# Side-chain substitutions in a minibinder against a DUF6576 protein

A helical glutamine lies at the center of the site on the target, a DUF6576 domain-containing protein from Bacteroidota, with hydrophobic and acidic residues nearby. All structures and binding changes described here are computed, not measured.

Target sequence: MIRQFSLEIKVMSNEKKIPFLFTVFNSQDDLEVLDNYFSSDENLQHMPEEVQDSIQYCRVIYDPNNKNSIIIVIDEIALKYITDVIHQYNIIYEIRDITKSIYFGEYPFELDSEFLVYVNNVLLNLIGIDDILEKIKYKGINSLSQKELDSLKA

Starting 77-residue minibinder: GEPYVPKHRFYPFLHILERELRKAFPGDDARVEAVYERGAAVVRADYERYAARVRREGRMRSFVPSQSIAELIRRFA

That glutamine, Q56, meets R9, F13 and I16 of the binder's first helix. Binder Y4, K7 and H8 gather around target D35, while R19 and K23, farther along the helix, pair with target E49. A later binder loop rests against target R59, V60 and Y62.

## The first helix and the acidic flanks

If we introduce P12T + V64R + P65A, the prediction is tighter binding. T12 sits against target L44 and I55 as the proline did, and position 65 makes no lasting contact. In the later loop, R64 replaces a marginal valine contact with salt bridges to target D112 and E114. This charge pairing plausibly explains the gain, although it is not tested alone. The mutant becomes the working design.

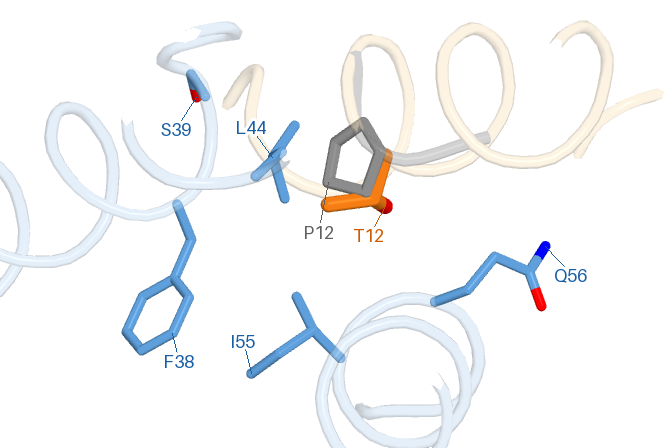
P12T beside target F38, S39, L44, I55 and Q56, with the old side chain in gray, the new in orange and target residues in blue. Here and below, any dashes link polar atoms that lie close in one sampled model; a bond that most other predictions lack is treated as absent in the text.

Assuming the binder acquires Y4I + F13D + I16L, the complex is predicted to be less stable. In the N-terminal loop, I4 touches target Q28, L31 and E32 but cannot supply tyrosine's hydrogen bond to D35. D13 gives up most of the aromatic ring's contact with target Q56, whereas L16 keeps isoleucine's partners. Either loss may matter, and the mutant is set aside.

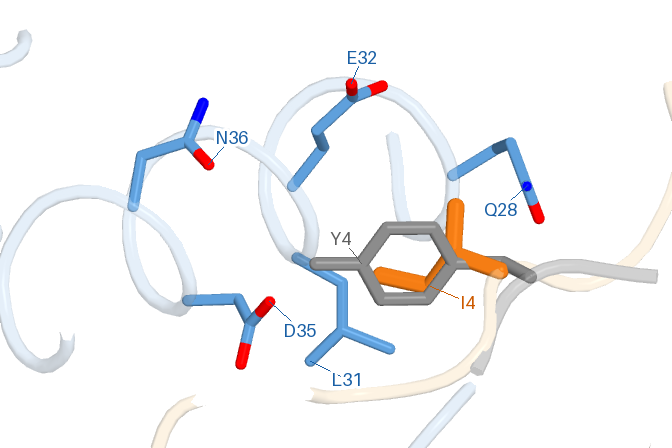
Y4I with target Q28, L31, E32, D35 and N36.

Carrying R19Q + K23E + R64K, the binder is expected to attach less firmly. Q19 loses the salt bridges to target E49 and D53, and E23 puts a negative charge beside E49. K64 still pairs with target E114 but no longer with D112. Poorer charge complementarity is the likely cause, and the working design stands.

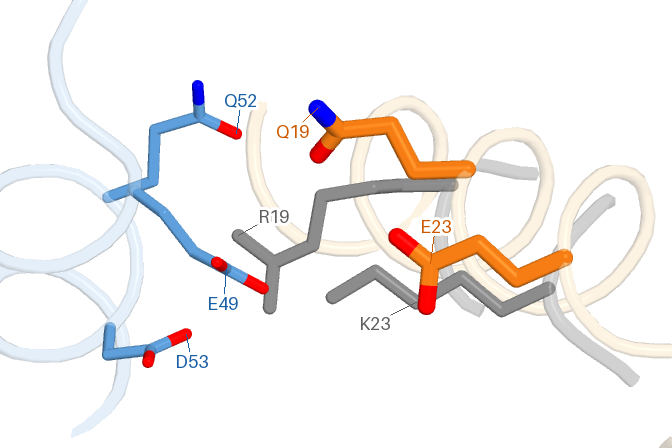
R19Q and K23E with target E49, Q52 and D53.

Under Y11R + I16E + K23A, predicted affinity goes down sharply. E16 trades packing against target Q52 and Q56 for a carboxylate near D53, and A23 cannot pair with target E49. These changes appear to outweigh a new salt bridge from R11 to target D41, and none is kept.

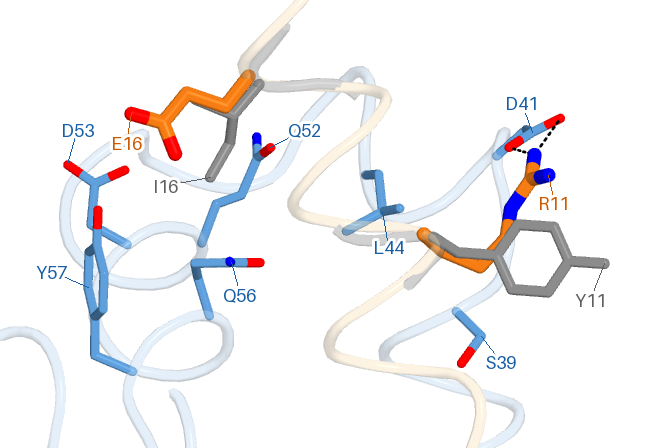
I16E and Y11R with target S39, D41, L44, Q52, D53, Q56 and Y57.

## The N-terminal loop and the center of the site

If we introduce H8W + I16S + R64K, modelled binding is much looser, and the mutant is dropped. The large W8 ring reaches target L34, V60 and I70, but binder T12, F13 and H15 lose packing farther along the helix, suggesting that it is displaced. S16 exchanges nonpolar contact for a hydrogen bond to target Q56, and K64 again loses target D112.

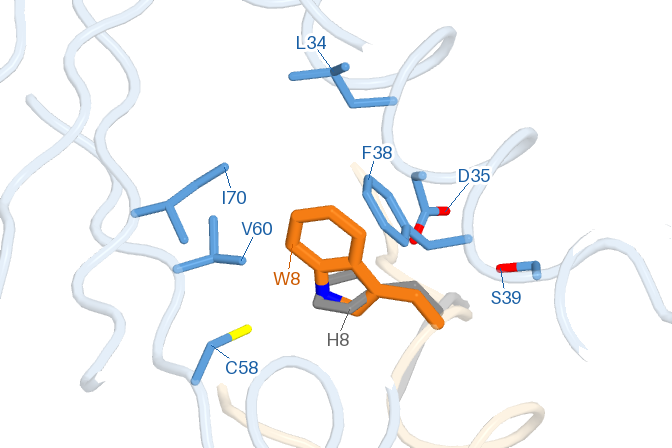
H8W with target L34, D35, F38, S39, C58, V60 and I70.

Assuming the binder acquires K7E + Y11A + R61F, the computed complex is about as stable as before. E7 keeps its backbone hydrogen bond to target D35 while losing the salt bridge there and the hydrogen bond to N36. A11 still touches target S39, and position 61 is peripheral with either residue. The original side chains seem dispensable here, but the working design is unchanged.

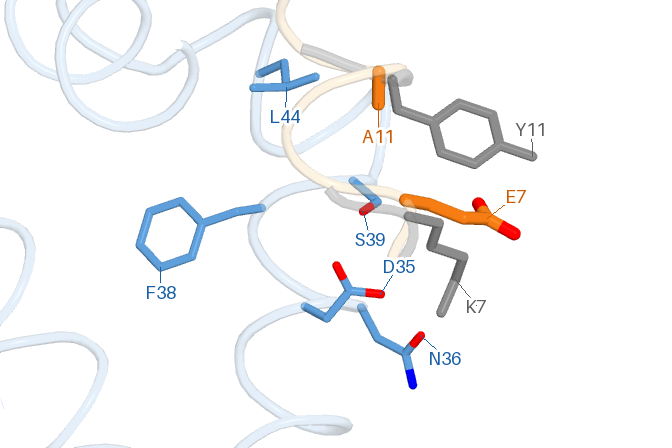
K7E and Y11A with target D35, N36, F38, S39 and L44.

Carrying Y4V + F13L + E20A, the binder is predicted to hold the target less firmly. The short V4 only grazes target Q28, abandoning E32 and D35. L13 still lies against target Q56, and A20 removes a like charge near target E49, so the missing tyrosine is the leading suspect. The substitutions are discarded.

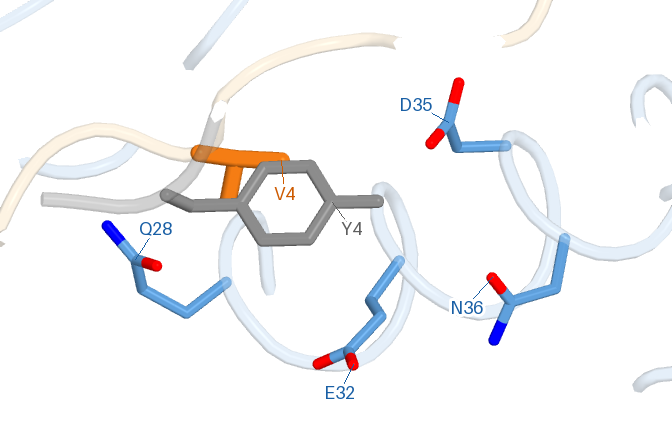
Y4V with target Q28, E32, D35 and N36.

Under Y4S + T12Y + S62V, computed affinity falls steeply, and the mutant is rejected. No reliable bound structure emerges, so only the old contacts offer clues. T12 sits against target L44 and I55, where tyrosine may be too bulky, and serine is probably too short to replace Y4 at target E32 and D35.

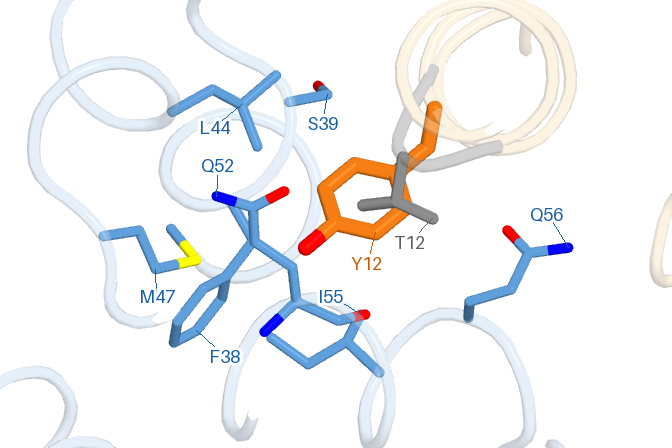
T12Y with target F38, S39, L44, M47, Q52, I55 and Q56.

If we introduce Y11E + I16M + R59N, predicted binding stays about level. M16 preserves packing against target Q52 and Q56 and extends to D53, consistent with a preference for nonpolar bulk. E11 keeps its contact with target S39 despite the nearby negative charge of D41, and the binder's R59 has little contact to lose. The working design remains in place.

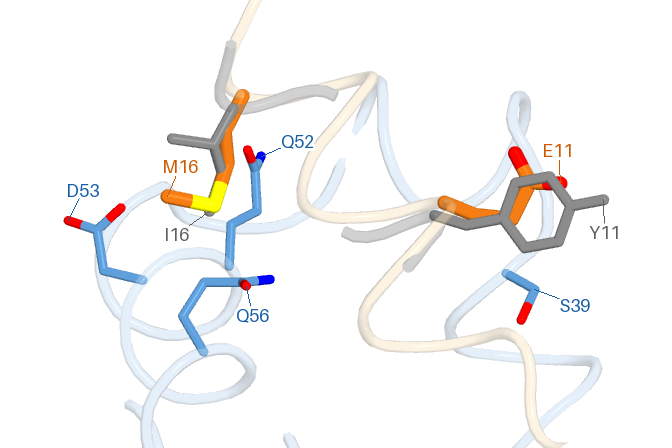
I16M and Y11E with target S39, Q52, D53 and Q56.

Assuming the binder acquires K7E + Y11L + E20D, the modelled complex is far less stable, and the mutant is not retained. E7 again loses its salt bridge to target D35, L11 still meets target S39, and D20 makes no persistent contact. Since K7E is tolerated in an earlier combination, the contacts do not explain so large a drop.

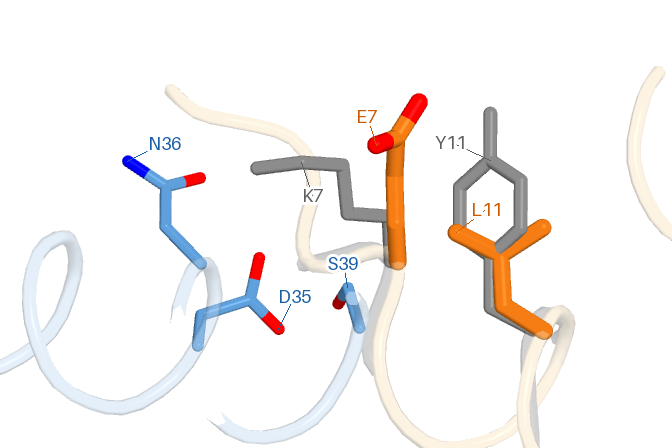
K7E and Y11L with target D35, N36 and S39.

## The surface around target Q56 and the adjoining strand

Carrying R9K + M60P + I69R, the binder is expected to attach more firmly. R69, on the third helix, hydrogen-bonds to target Q56 and Y57, where isoleucine has no lasting contact. K9 keeps arginine's hydrogen bonds to the target backbone at Q56 and C58 and adds packing against C58, while P60 retains target Y62 but loses V60. The long polar reach of R69 is an attractive explanation, though its effect is not isolated. This mutant becomes the working design.

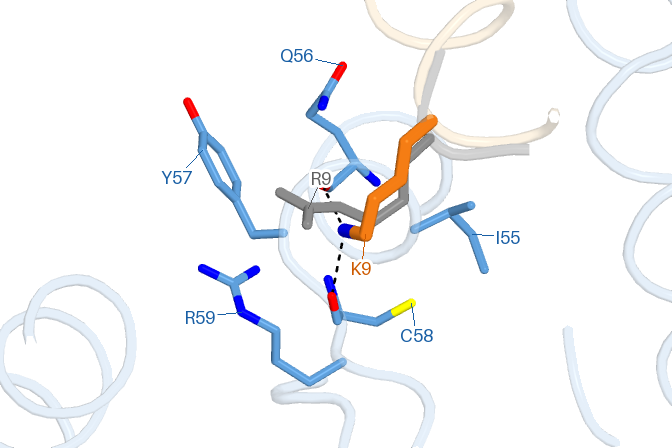
R9K with target I55, Q56, Y57, C58 and R59.

Under K9S + T12I + R19H, predicted affinity goes down. H19, shorter and mostly uncharged, loses the links to target E49, Q52 and D53, and S9 no longer bonds to the backbone of target C58. I12 packs more widely but gives up a hydrogen bond to target Q56, while binder I16 loses its packing. Any of these losses could contribute, and the mutant is set aside.

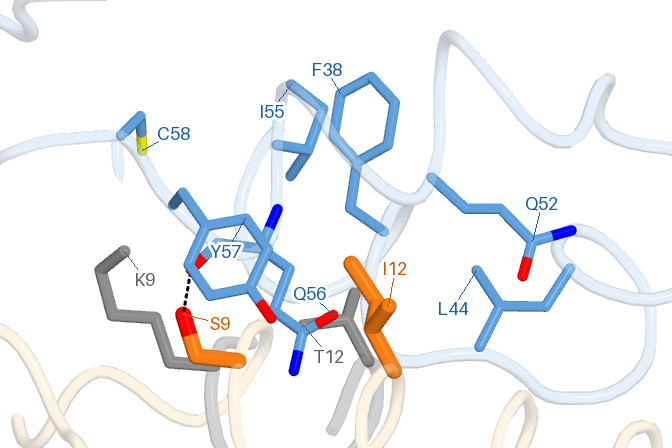
T12I and K9S with target F38, L44, Q52, I55, Q56, Y57 and C58.

If we introduce H8N + P60Y + S62E, computed binding holds roughly steady. N8 reproduces histidine's hydrogen bonds to target D35 and S39 and its packing against F38 and I55, suggesting that a compact polar residue suffices. Y60 and E62 add contacts along the target strand at R59 and V60 without a net benefit, so nothing is carried forward.

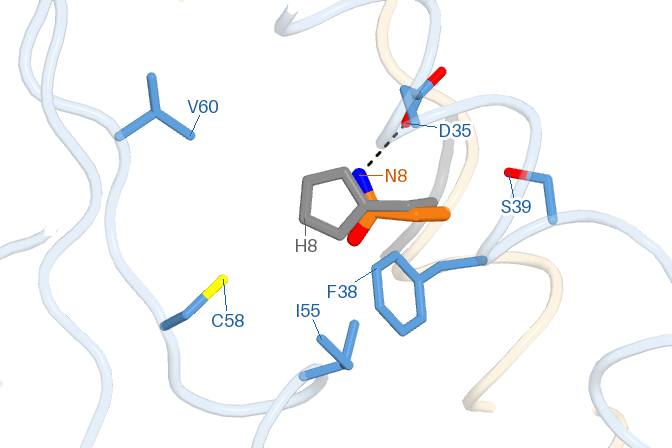
H8N with target D35, F38, S39, I55, C58 and V60.

Assuming the binder acquires F13L + R19F + R64V, the complex is predicted to be much less stable. The binder cannot be placed with confidence, so its new contacts are unknown. Removing the arginines that pair with target E49, D53 and E114 probably costs it separate anchors at once. The working design is kept.

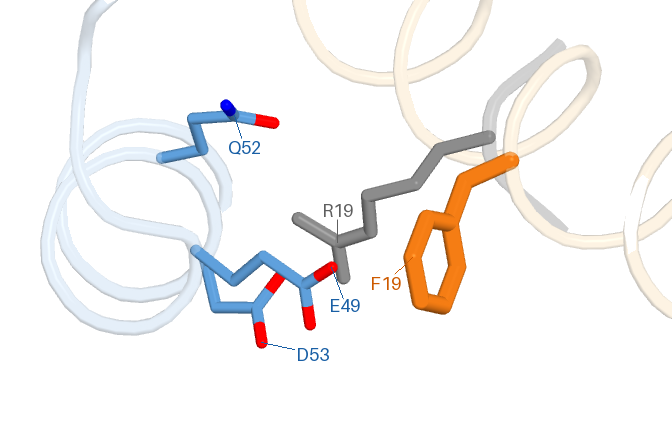
R19F, overlaid on the working design's pose, with target E49, Q52 and D53.

Carrying T12H + H15Q + I16Q, the binder is expected to attach far less firmly, and the mutant is dropped. Its bound position is again uncertain. The original residues cover target L44, Q52 and Q56, and a bulky ring at position 12 together with a polar amide at 16 may spoil that fit.

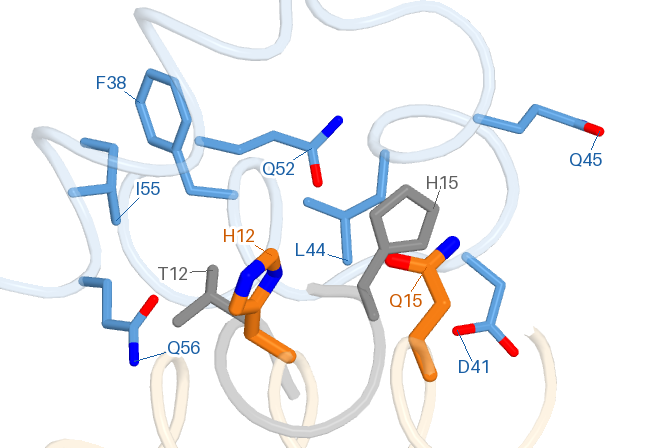
T12H and H15Q with target F38, D41, L44, Q45, Q52, I55 and Q56.

Under K9E + K23E + P60R, modelled affinity declines. E9 cannot donate lysine's hydrogen bonds to the target backbone at Q56 and C58, and E23 turns a salt bridge with target E49 into a meeting of like charges. R60 leaves target Y62 for hydrogen bonds to Q28 and N68, which apparently do not compensate. The substitutions are not adopted.

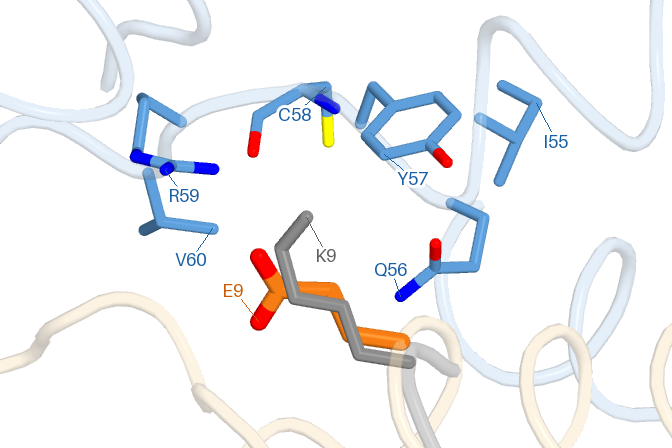
K9E with target I55, Q56, Y57, C58, R59 and V60.

## The interface as a whole

The best design carries R9K + P12T + M60P + V64R + P65A + I69R. It is predicted to bind far better than the starting design, and its interface is modelled with confidence.

Final sequence: GEPYVPKHKFYTFLHILERELRKAFPGDDARVEAVYERGAAVVRADYERYAARVRREGRPRSFRASQSRAELIRRFA

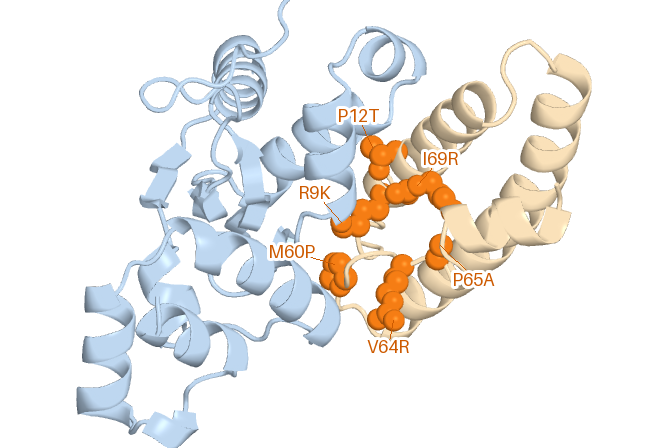
The final complex, with the target in pale blue, the binder in pale orange and side chains that differ from the start as orange spheres.

The predictions favor a closely fitting first helix surrounded by basic residues, although every mutant combines substitutions and single-position preferences remain inferences. Near target D35, they favor tyrosine at binder position 4 and a compact hydrogen-bonding residue, histidine or asparagine, at 8. Around target Q56, they favor a long donor such as lysine at 9, threonine at 12, phenylalanine at 13, isoleucine or methionine at 16, and arginine at 69. The acidic patches are best matched by binder R19 and K23 at target E49 and D53, and by binder R64 at target E114.

The changes to avoid are those that accompany weaker predicted binding: small or aliphatic residues at 4, tryptophan at 8, aromatic rings at 12, polar or acidic residues at 16, and loss of positive charge at 9, 19, 23 or 64.